Side-chain changes in a minibinder against a Single Cache domain

The binder covers a surface made largely of one long loop, flanked by short helical segments and part of a β-sheet. This surface belongs to a Single Cache domain-containing protein from Pseudomonadota, and the binder is a helical miniprotein of 92 residues. All structures and shifts in binding described here are predictions of a computational model, not experimental observations.

Target sequence: MKMIATAAALCLGLAATAAHANEPTAKDAIAMAERGATVIKTKGKAEMMRLINAKDPSFVQGSLYVDLRDVKTGIVLAHPYNPSIVGKDLTDVPDANGKKYRREIIELAAAKGKGWVDYQYKNPTTGKIEPKTTYILLVDDVVLEAGIYKK

Starting binder: QETLRDMSDEQIRDFVDVFFETNLGPGTPEELLDPNHPEVQPIFDSLFQDLVDSGIAREVAERYVAQARANPDVKEAARRISEAVIRELKKQ

A model of the two together, with the target as the first chain:
């Protein structure tokens, strides 16, 4: 059946690329977000959400992952580690230091279309709240977010 | 300018639930449930400030936060403080 052969080939190629990452870099976050922009532009927002929710290796690689936010409402549309926050208006929920970083994300996306936002967030590889810098990229009406944890 | 007073009851519950889940949720080590633990204090100071900014009297906010930090069940703590806050804001 064509399905099995196609899926195996695709997963192998993407997994090989991801398996070489040590600590993710700012360039890695930008590249992952831009890969997501291509998916949205060619296959649509719903496909990007499906890939995130499935933890596709192109978009979920340990501590480097993509989530998706509506730029107008700030509502998270998909998150690979935190599905419970999907669909909730969390714009003013602060991080552990009191920073309302979600408001900063949507304001930066609306004003400049891309940039970096710093905040505290749980690192899925350690289970601990750690300082994170997140690249945000506006594509149509959604924001792609890909962050790296600072040492 | 957004405070808890500007939110519906459901929005307050969502705010508190996510605050606890993302800052204290599953995977938080048992020592972080100590009320005096240095990594926990800023989290609860932030919650305290949000309550005061929303118009809750400081001594009432102190009591609500203390009750929440003393509860080892994070989901139940979030539920209880949400209902206390909702009730308190209706008094004013």
């Amino acid at each position: 059946m064509k399905m099995i052969a196609t899926a195996a080939a695709l997963c192998l190629g993407l997994a090989a690329t991801a398996a070489h990452a040590n600590e993710p870099t700012a360039k890695d976050a930008i590249a992952m977000a831009e890969r997501g922009a291509t998916v949205i532009k060619t296959k649509g927002k719903a496909e990007m959400m499906r890939l995130i929710n499935a933890k596709d290796p192109s978009f979920v690689q340990g501590s480097l992952y993509v989530d998706l936010r509506d730029v107008k409402t700030g509502i998270v549309l998909a998150h690979p580690y935190n599905p419970s926050i999907v669909g909730k208006d969390l714009t003013d929920v602060p991080d552990a230091n009191g920073k309302k970083y979600r408001r900063e994300i949507i304001e930066l996306a609306a004003a400049k279309g891309k940039g970096w936002v710093d905040y505290q967030y749980k690192n899925p590889t350690t289970g601990k709240i750690e300082p994170k810098t997140t690249y945000i990229l506006l594509v149509d009406d959604v924001v792609l977010e890909a962050g790296i944890y600072k040492k | 300018q957004e405070t808890l007073r500007d939110m519906s009851d459901e929005q307050i519950r969502d705010f508190v639930d996510v605050f606890f889940e993302t800052n204290l949720g599953p995977g938080t080590p048992e020592e972080l449930l100590d009320p005096n633990h240095p990594e926990v204090q800023p989290i609860f100071d932030s919650l305290f400030q949000d309550l005061v900014d929303s118009g809750i009297a400081r001594e009432v906010a102190e009591r609500y936060v203390a009750q929440a930090r003393a509860n080892p069940d994070v989901k139940e703590a979030a539920r209880r403080i949400s209902e206390a806050v909702i009730r308190e804001l209706k008094k004013q």

Each design is made from, and compared with, the best one so far, called the reference. Initially this is the starting binder. Its first helix lays F15 against target D92, V93 and P94, F19 against target P94, and V18 against target I85 and L90. From the third helix, I43 meets target A96.

The first design, V18E, is inferior by the score. Binder V18 rests against target I85 and L90, whereas the glutamate variant cannot be placed on the target with confidence. A likely reason is the cost of taking a carboxylate out of water and setting it beside two hydrocarbon side chains.

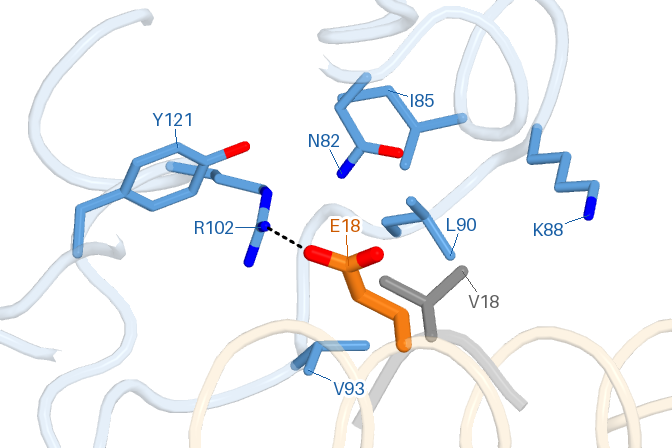
Binder change V18E near target I85, L90 and V93, with the old side chain gray, the new one orange and target residues blue. Only one of the repeated predictions is pictured each time, with dashes for its possible hydrogen bonds; only those that persist from model to model count as bonds in the text.

With I43W, predicted affinity decreases. The isoleucine in the binder's third helix lies against target A96, and with tryptophan there is no reliable model of the complex. The indole ring may be too bulky for this close approach to the loop.

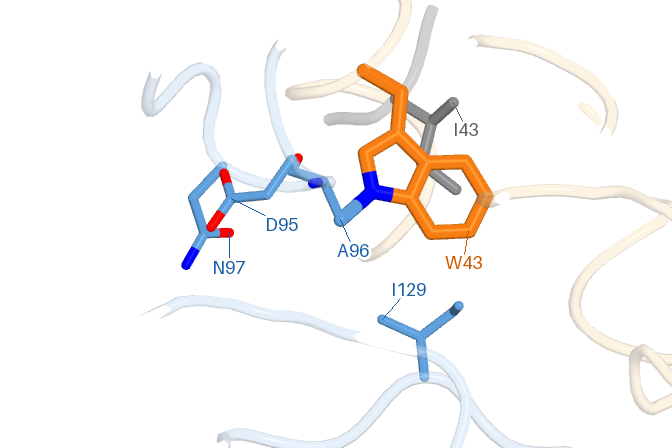
Binder change I43W with target D95, A96, N97 and I129.

S46N is computed to be unfavorable. Binder S46, also in the third helix, only grazes target P94, D95 and G98. The asparagine variant has no dependable bound arrangement, so a poor fit of its longer polar side chain remains a conjecture.

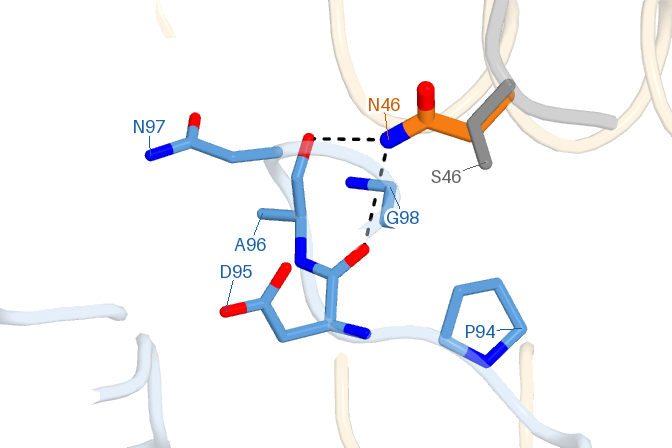
Binder change S46N beside the target loop from P94 to G98.

The combination E2D/D14L/N23T lowers predicted affinity. In the reference, binder E2 sits near the like charge of target D92, D14 leans on target K88, and N23 hydrogen-bonds to the backbone of target A96. The variant's placement is uncertain, and the loss cannot be assigned to any one of the three changes.

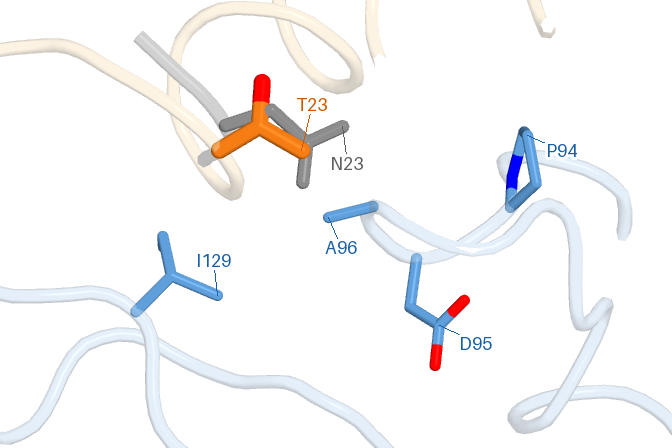
Binder change N23T, laid onto the reference pose, with target P94, D95, A96 and I129.

E2W gives a design that is inferior by the score. It removes the binder's negative charge next to target D92, which might be expected to help, yet no convincing complex results. Relieving a repulsion seems not to be enough when the replacement is a large aromatic group.

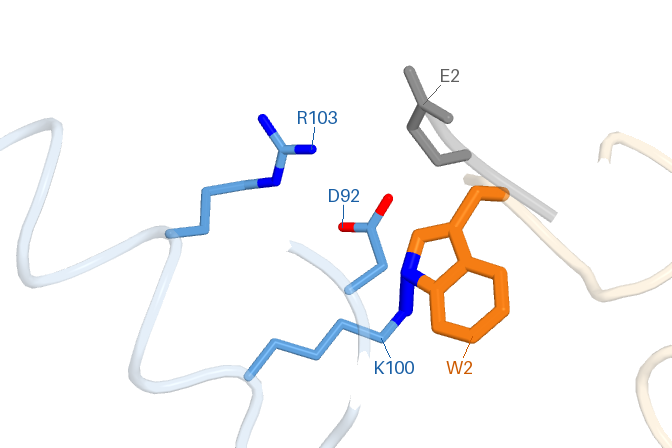
Binder change E2W with target D92, K100 and R103.

For V18E/E21L/P26D, the computed effect is unfavorable. The original binder residues supply nonpolar contact with target I85 and L90 (V18), a hydrogen bond to target S84 (E21) and a backbone hydrogen bond to target K122 (P26). The new contacts cannot be read reliably. Since V18E is unfavorable alone, this design says little about the other two changes.

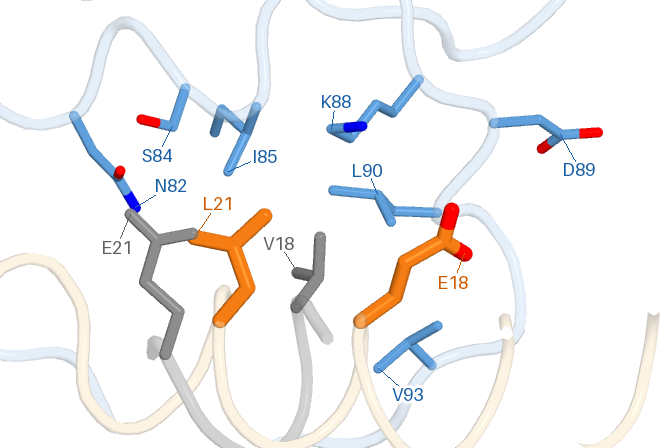
Binder changes V18E and E21L with target S84, I85, K88 and L90.

Predicted affinity decreases with P42H. Binder P42 makes only glancing contact with target A96, and the histidine variant finds no well-defined position on the target. So small a contact does not explain the result. The starting binder is still the reference.

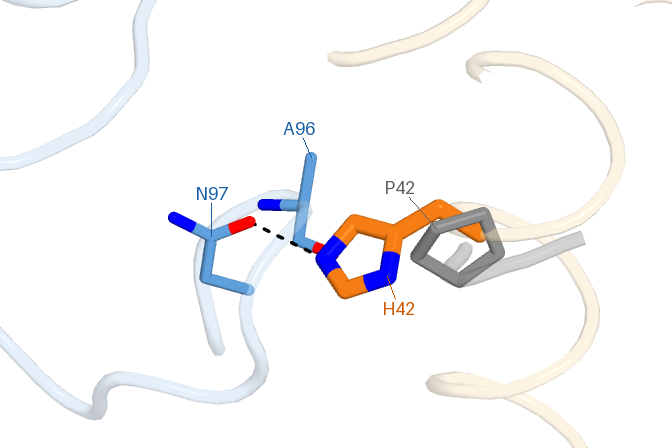
Binder change P42H with target A96 and N97.

T22E is far superior by the score. The threonine in the binder's first helix scarcely reaches target N82, I85, R102, Y121 and I129. Glutamate forms a salt bridge with R102, and both hydrogen-bonds to Y121 and lies against it. Elsewhere, binder T28 gains a hydrogen bond to target K122, while binder N23 loses its bond to the backbone of target A96. The longer side chain probably succeeds because it brings a carboxylate to partners that can replace its surrounding water. This design becomes the reference.

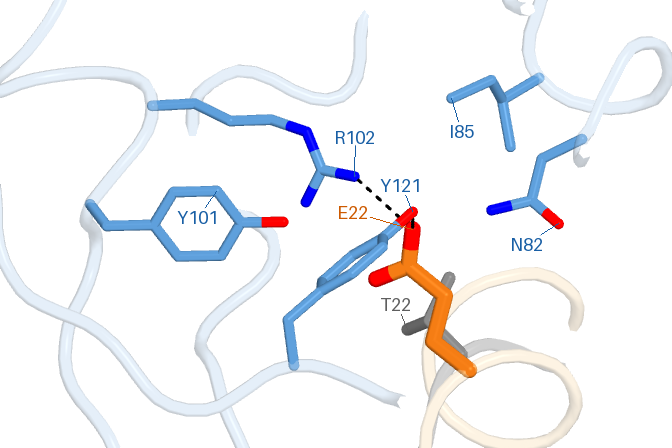
Binder change T22E with target N82, I85, R102 and Y121.

On this background, V18A is computed to be unfavorable. Alanine keeps the contact with target L90 but loses the one with I85. Together with V18E, this suggests that the position needs a nonpolar side chain large enough to reach both.

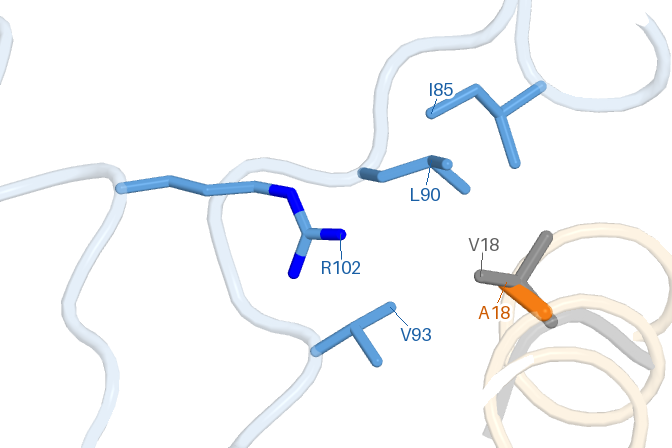
Binder change V18A with target I85, L90, V93 and R102.

Q1Y leaves predicted affinity about the same. The binder's terminal glutamine brushes target D92 and R103, while tyrosine hydrogen-bonds to D92 through its backbone. Such a bond at a presumably mobile chain end may be worth little, and the change is not kept.

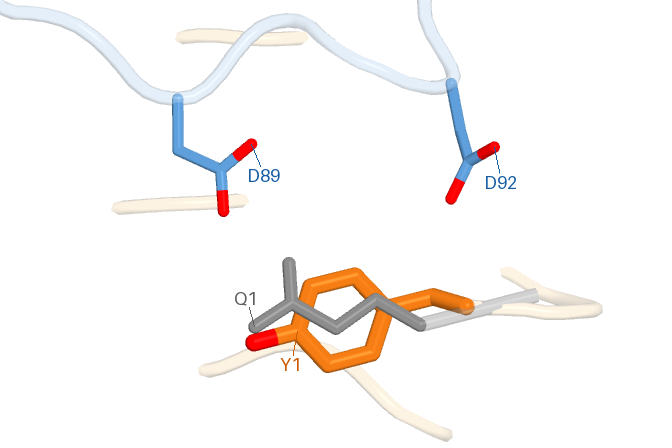
Binder change Q1Y with target D89 and D92.

With P42I, predicted affinity decreases sharply. The proline hardly meets target A96, yet its replacement leaves no trustworthy model of the complex. Histidine and isoleucine differ greatly and both are unfavorable, so binder P42 may matter through the shape it gives the third helix.

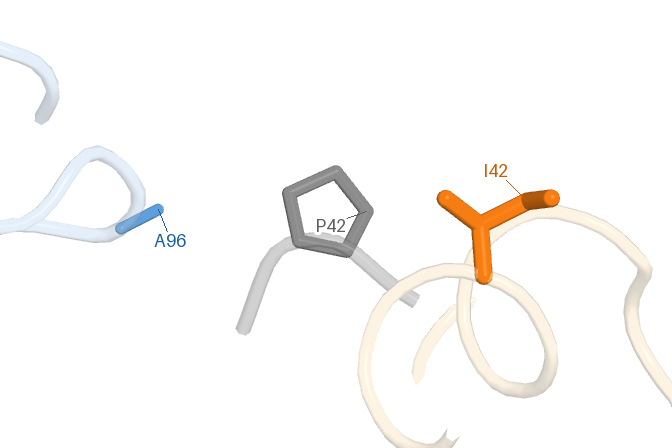
Binder change P42I, laid onto the reference pose, with target A96.

S46V is computed to be strongly favorable. Where serine skims target P94, D95, A96 and G98, valine settles against P94, N97 and G98, although binder I43 loses its contact with target A96. A compact nonpolar group appears to fill the space beside the loop in a way that neither serine nor asparagine can. The reference now carries T22E/S46V.

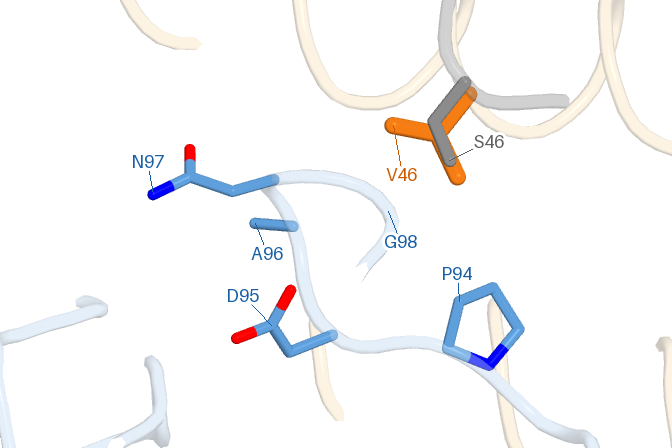
Binder change S46V beside the target loop from P94 to G98.

Q1M/E2R/G27F increases predicted affinity greatly. Binder position 1 trades faint contact with target D92 and R103 for faint contact with K100. E2, which only skirts target D92 and K100, becomes an arginine that forms a salt bridge with target D89 and rests on D92, though near the like charge of R103. G27, marginally in touch with target T126 and G127, becomes a phenylalanine lying on target I129.

The effects spread beyond these sites. Binder N23 gains hydrogen bonds to the backbone of target P94 and A96 and contact with D95, while binder G25 loses a backbone hydrogen bond to target K122. Better charge matching near the aspartates is a plausible contribution, but this design alone cannot divide the credit. All three changes enter the reference.

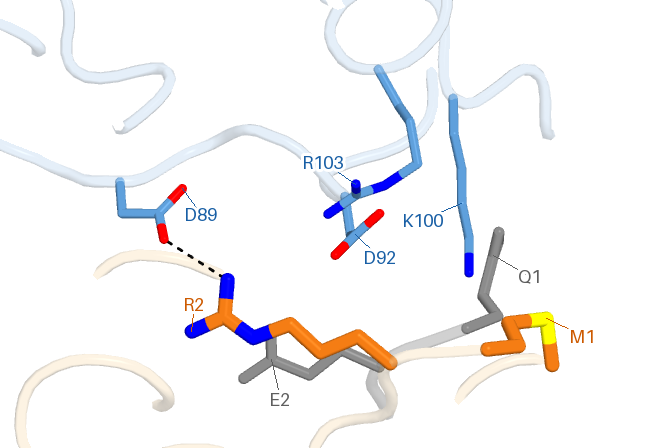
Binder changes E2R and Q1M with target D89, D92, K100 and R103.

F27A is about level with the reference by the score. Alanine gives up the ring's contact with target I129 and makes no lasting contact of its own. The ring is therefore unlikely to be the main source of the preceding gain. With no improvement, the reference keeps F27.

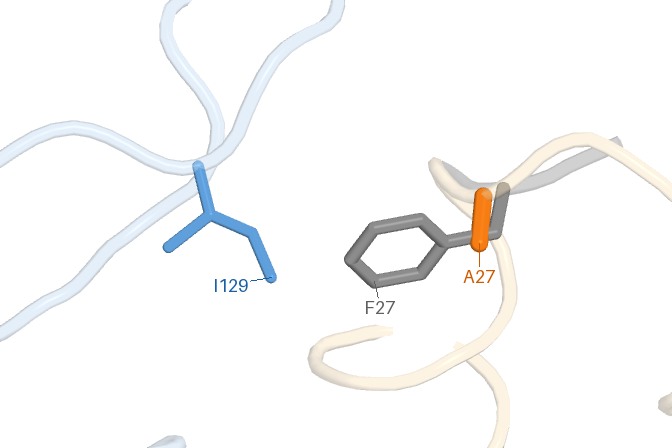
Binder change F27A with target I129.

The computed effect of Q11N is roughly neutral. Binder Q11 lies just within reach of target D89, and asparagine hydrogen-bonds to that residue's backbone. The new bond may merely replace one to water, and Q11 is retained.

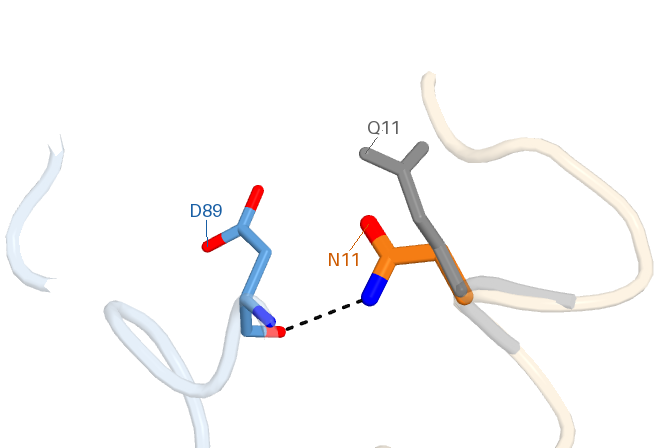
Binder change Q11N with target D89.

With R2H, predicted affinity is essentially unchanged. Histidine loses the salt bridge to target D89, but stays against target D92, adds a hydrogen bond to it and avoids the repulsion from target R103. These effects may cancel, so the salt bridge itself appears dispensable. R2 stays in the reference.

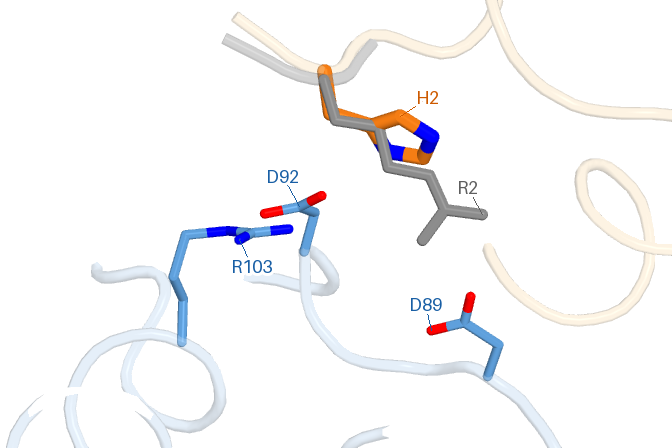
Binder change R2H with target D89, D92 and R103.

F15Y is neither clearly superior nor inferior by the score. Both rings cover target D92, V93 and P94, and tyrosine adds a hydrogen bond to the D92 backbone. That bond perhaps only repays the cost of removing water from the hydroxyl. The binder keeps F15.

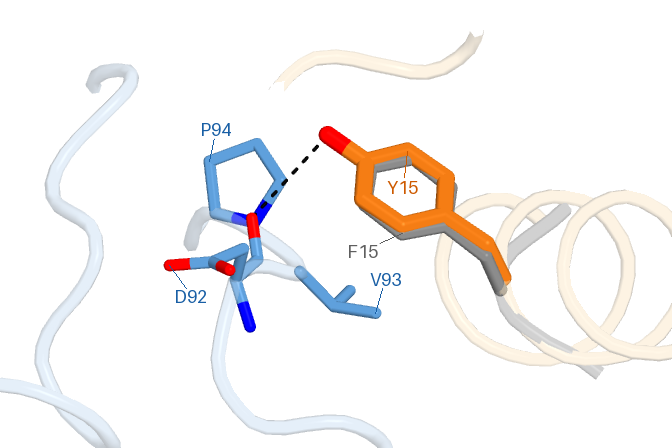
Binder change F15Y with target D92, V93 and P94.

V18L/E22D/V46K is computed to be strongly unfavorable. In the reference, binder V18 contacts target I85 and L90, E22 engages target R102 and Y121, and V46 sits on target P94 and G98. The variant yields no credible bound structure. Leucine may crowd its site, aspartate may fall short of its partners, and lysine brings a long charged chain to a place that suits valine, but the three effects cannot be separated.

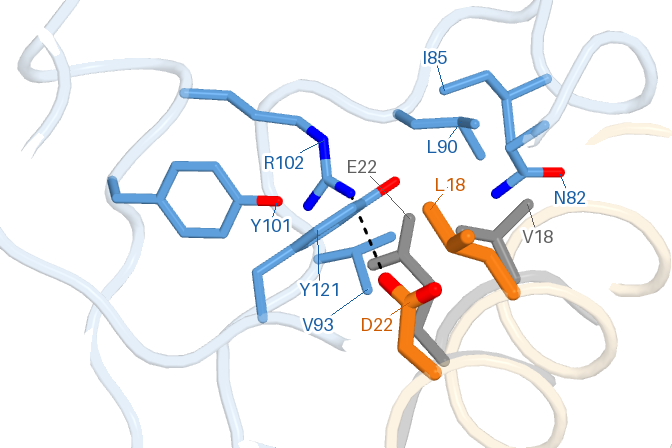
Binder changes V18L and E22D with target I85, L90, R102 and Y121.

The best design overall is thus Q1M/E2R/T22E/G27F/S46V. It is far superior to the starting binder by the score, and its interface is predicted with confidence.

Final binder: MRTLRDMSDEQIRDFVDVFFEENLGPFTPEELLDPNHPEVQPIFDVLFQDLVDSGIAREVAERYVAQARANPDVKEAARRISEAVIRELKKQ

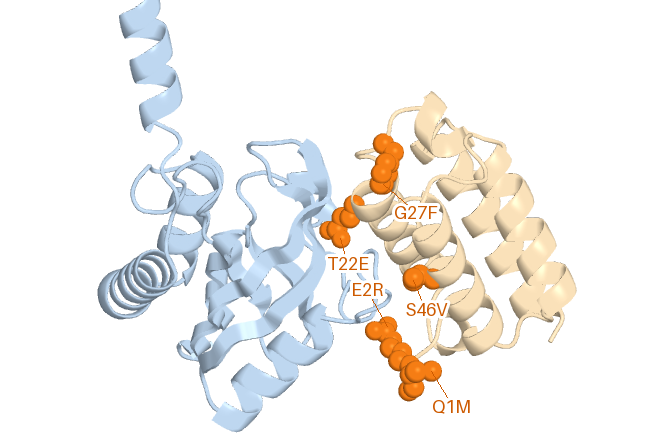
The whole final complex, with the target pale blue, the binder pale orange and side chains that differ from the start as orange spheres.

The predictions favor a binder that covers the target's loop with nonpolar side chains and reaches the polar groups alongside it. The clearest preferences, each supported by a single change, are glutamate at binder position 22, facing target R102 and Y121; valine at 46, against target P94 and G98; and valine at 18, spanning target I85 and L90. In the final model, binder F15 and F19 cover target V93 and P94, I43 again meets target A96, N23 bonds to the loop's backbone and E21 bonds to target S84. Binder position 15 accepts phenylalanine or tyrosine, position 2 accepts arginine or histidine beside target D92, and position 27 does not need a ring.

The predictions disfavor an acidic or undersized residue at binder position 18, tryptophan at 2 or 43, asparagine at 46, and replacement of P42 by histidine or isoleucine. They give little reward for an isolated extra hydrogen bond at position 1, 11 or 15. What they favor most clearly is turning a marginal contact into a close one, with a side chain whose length and chemistry match the target groups it faces.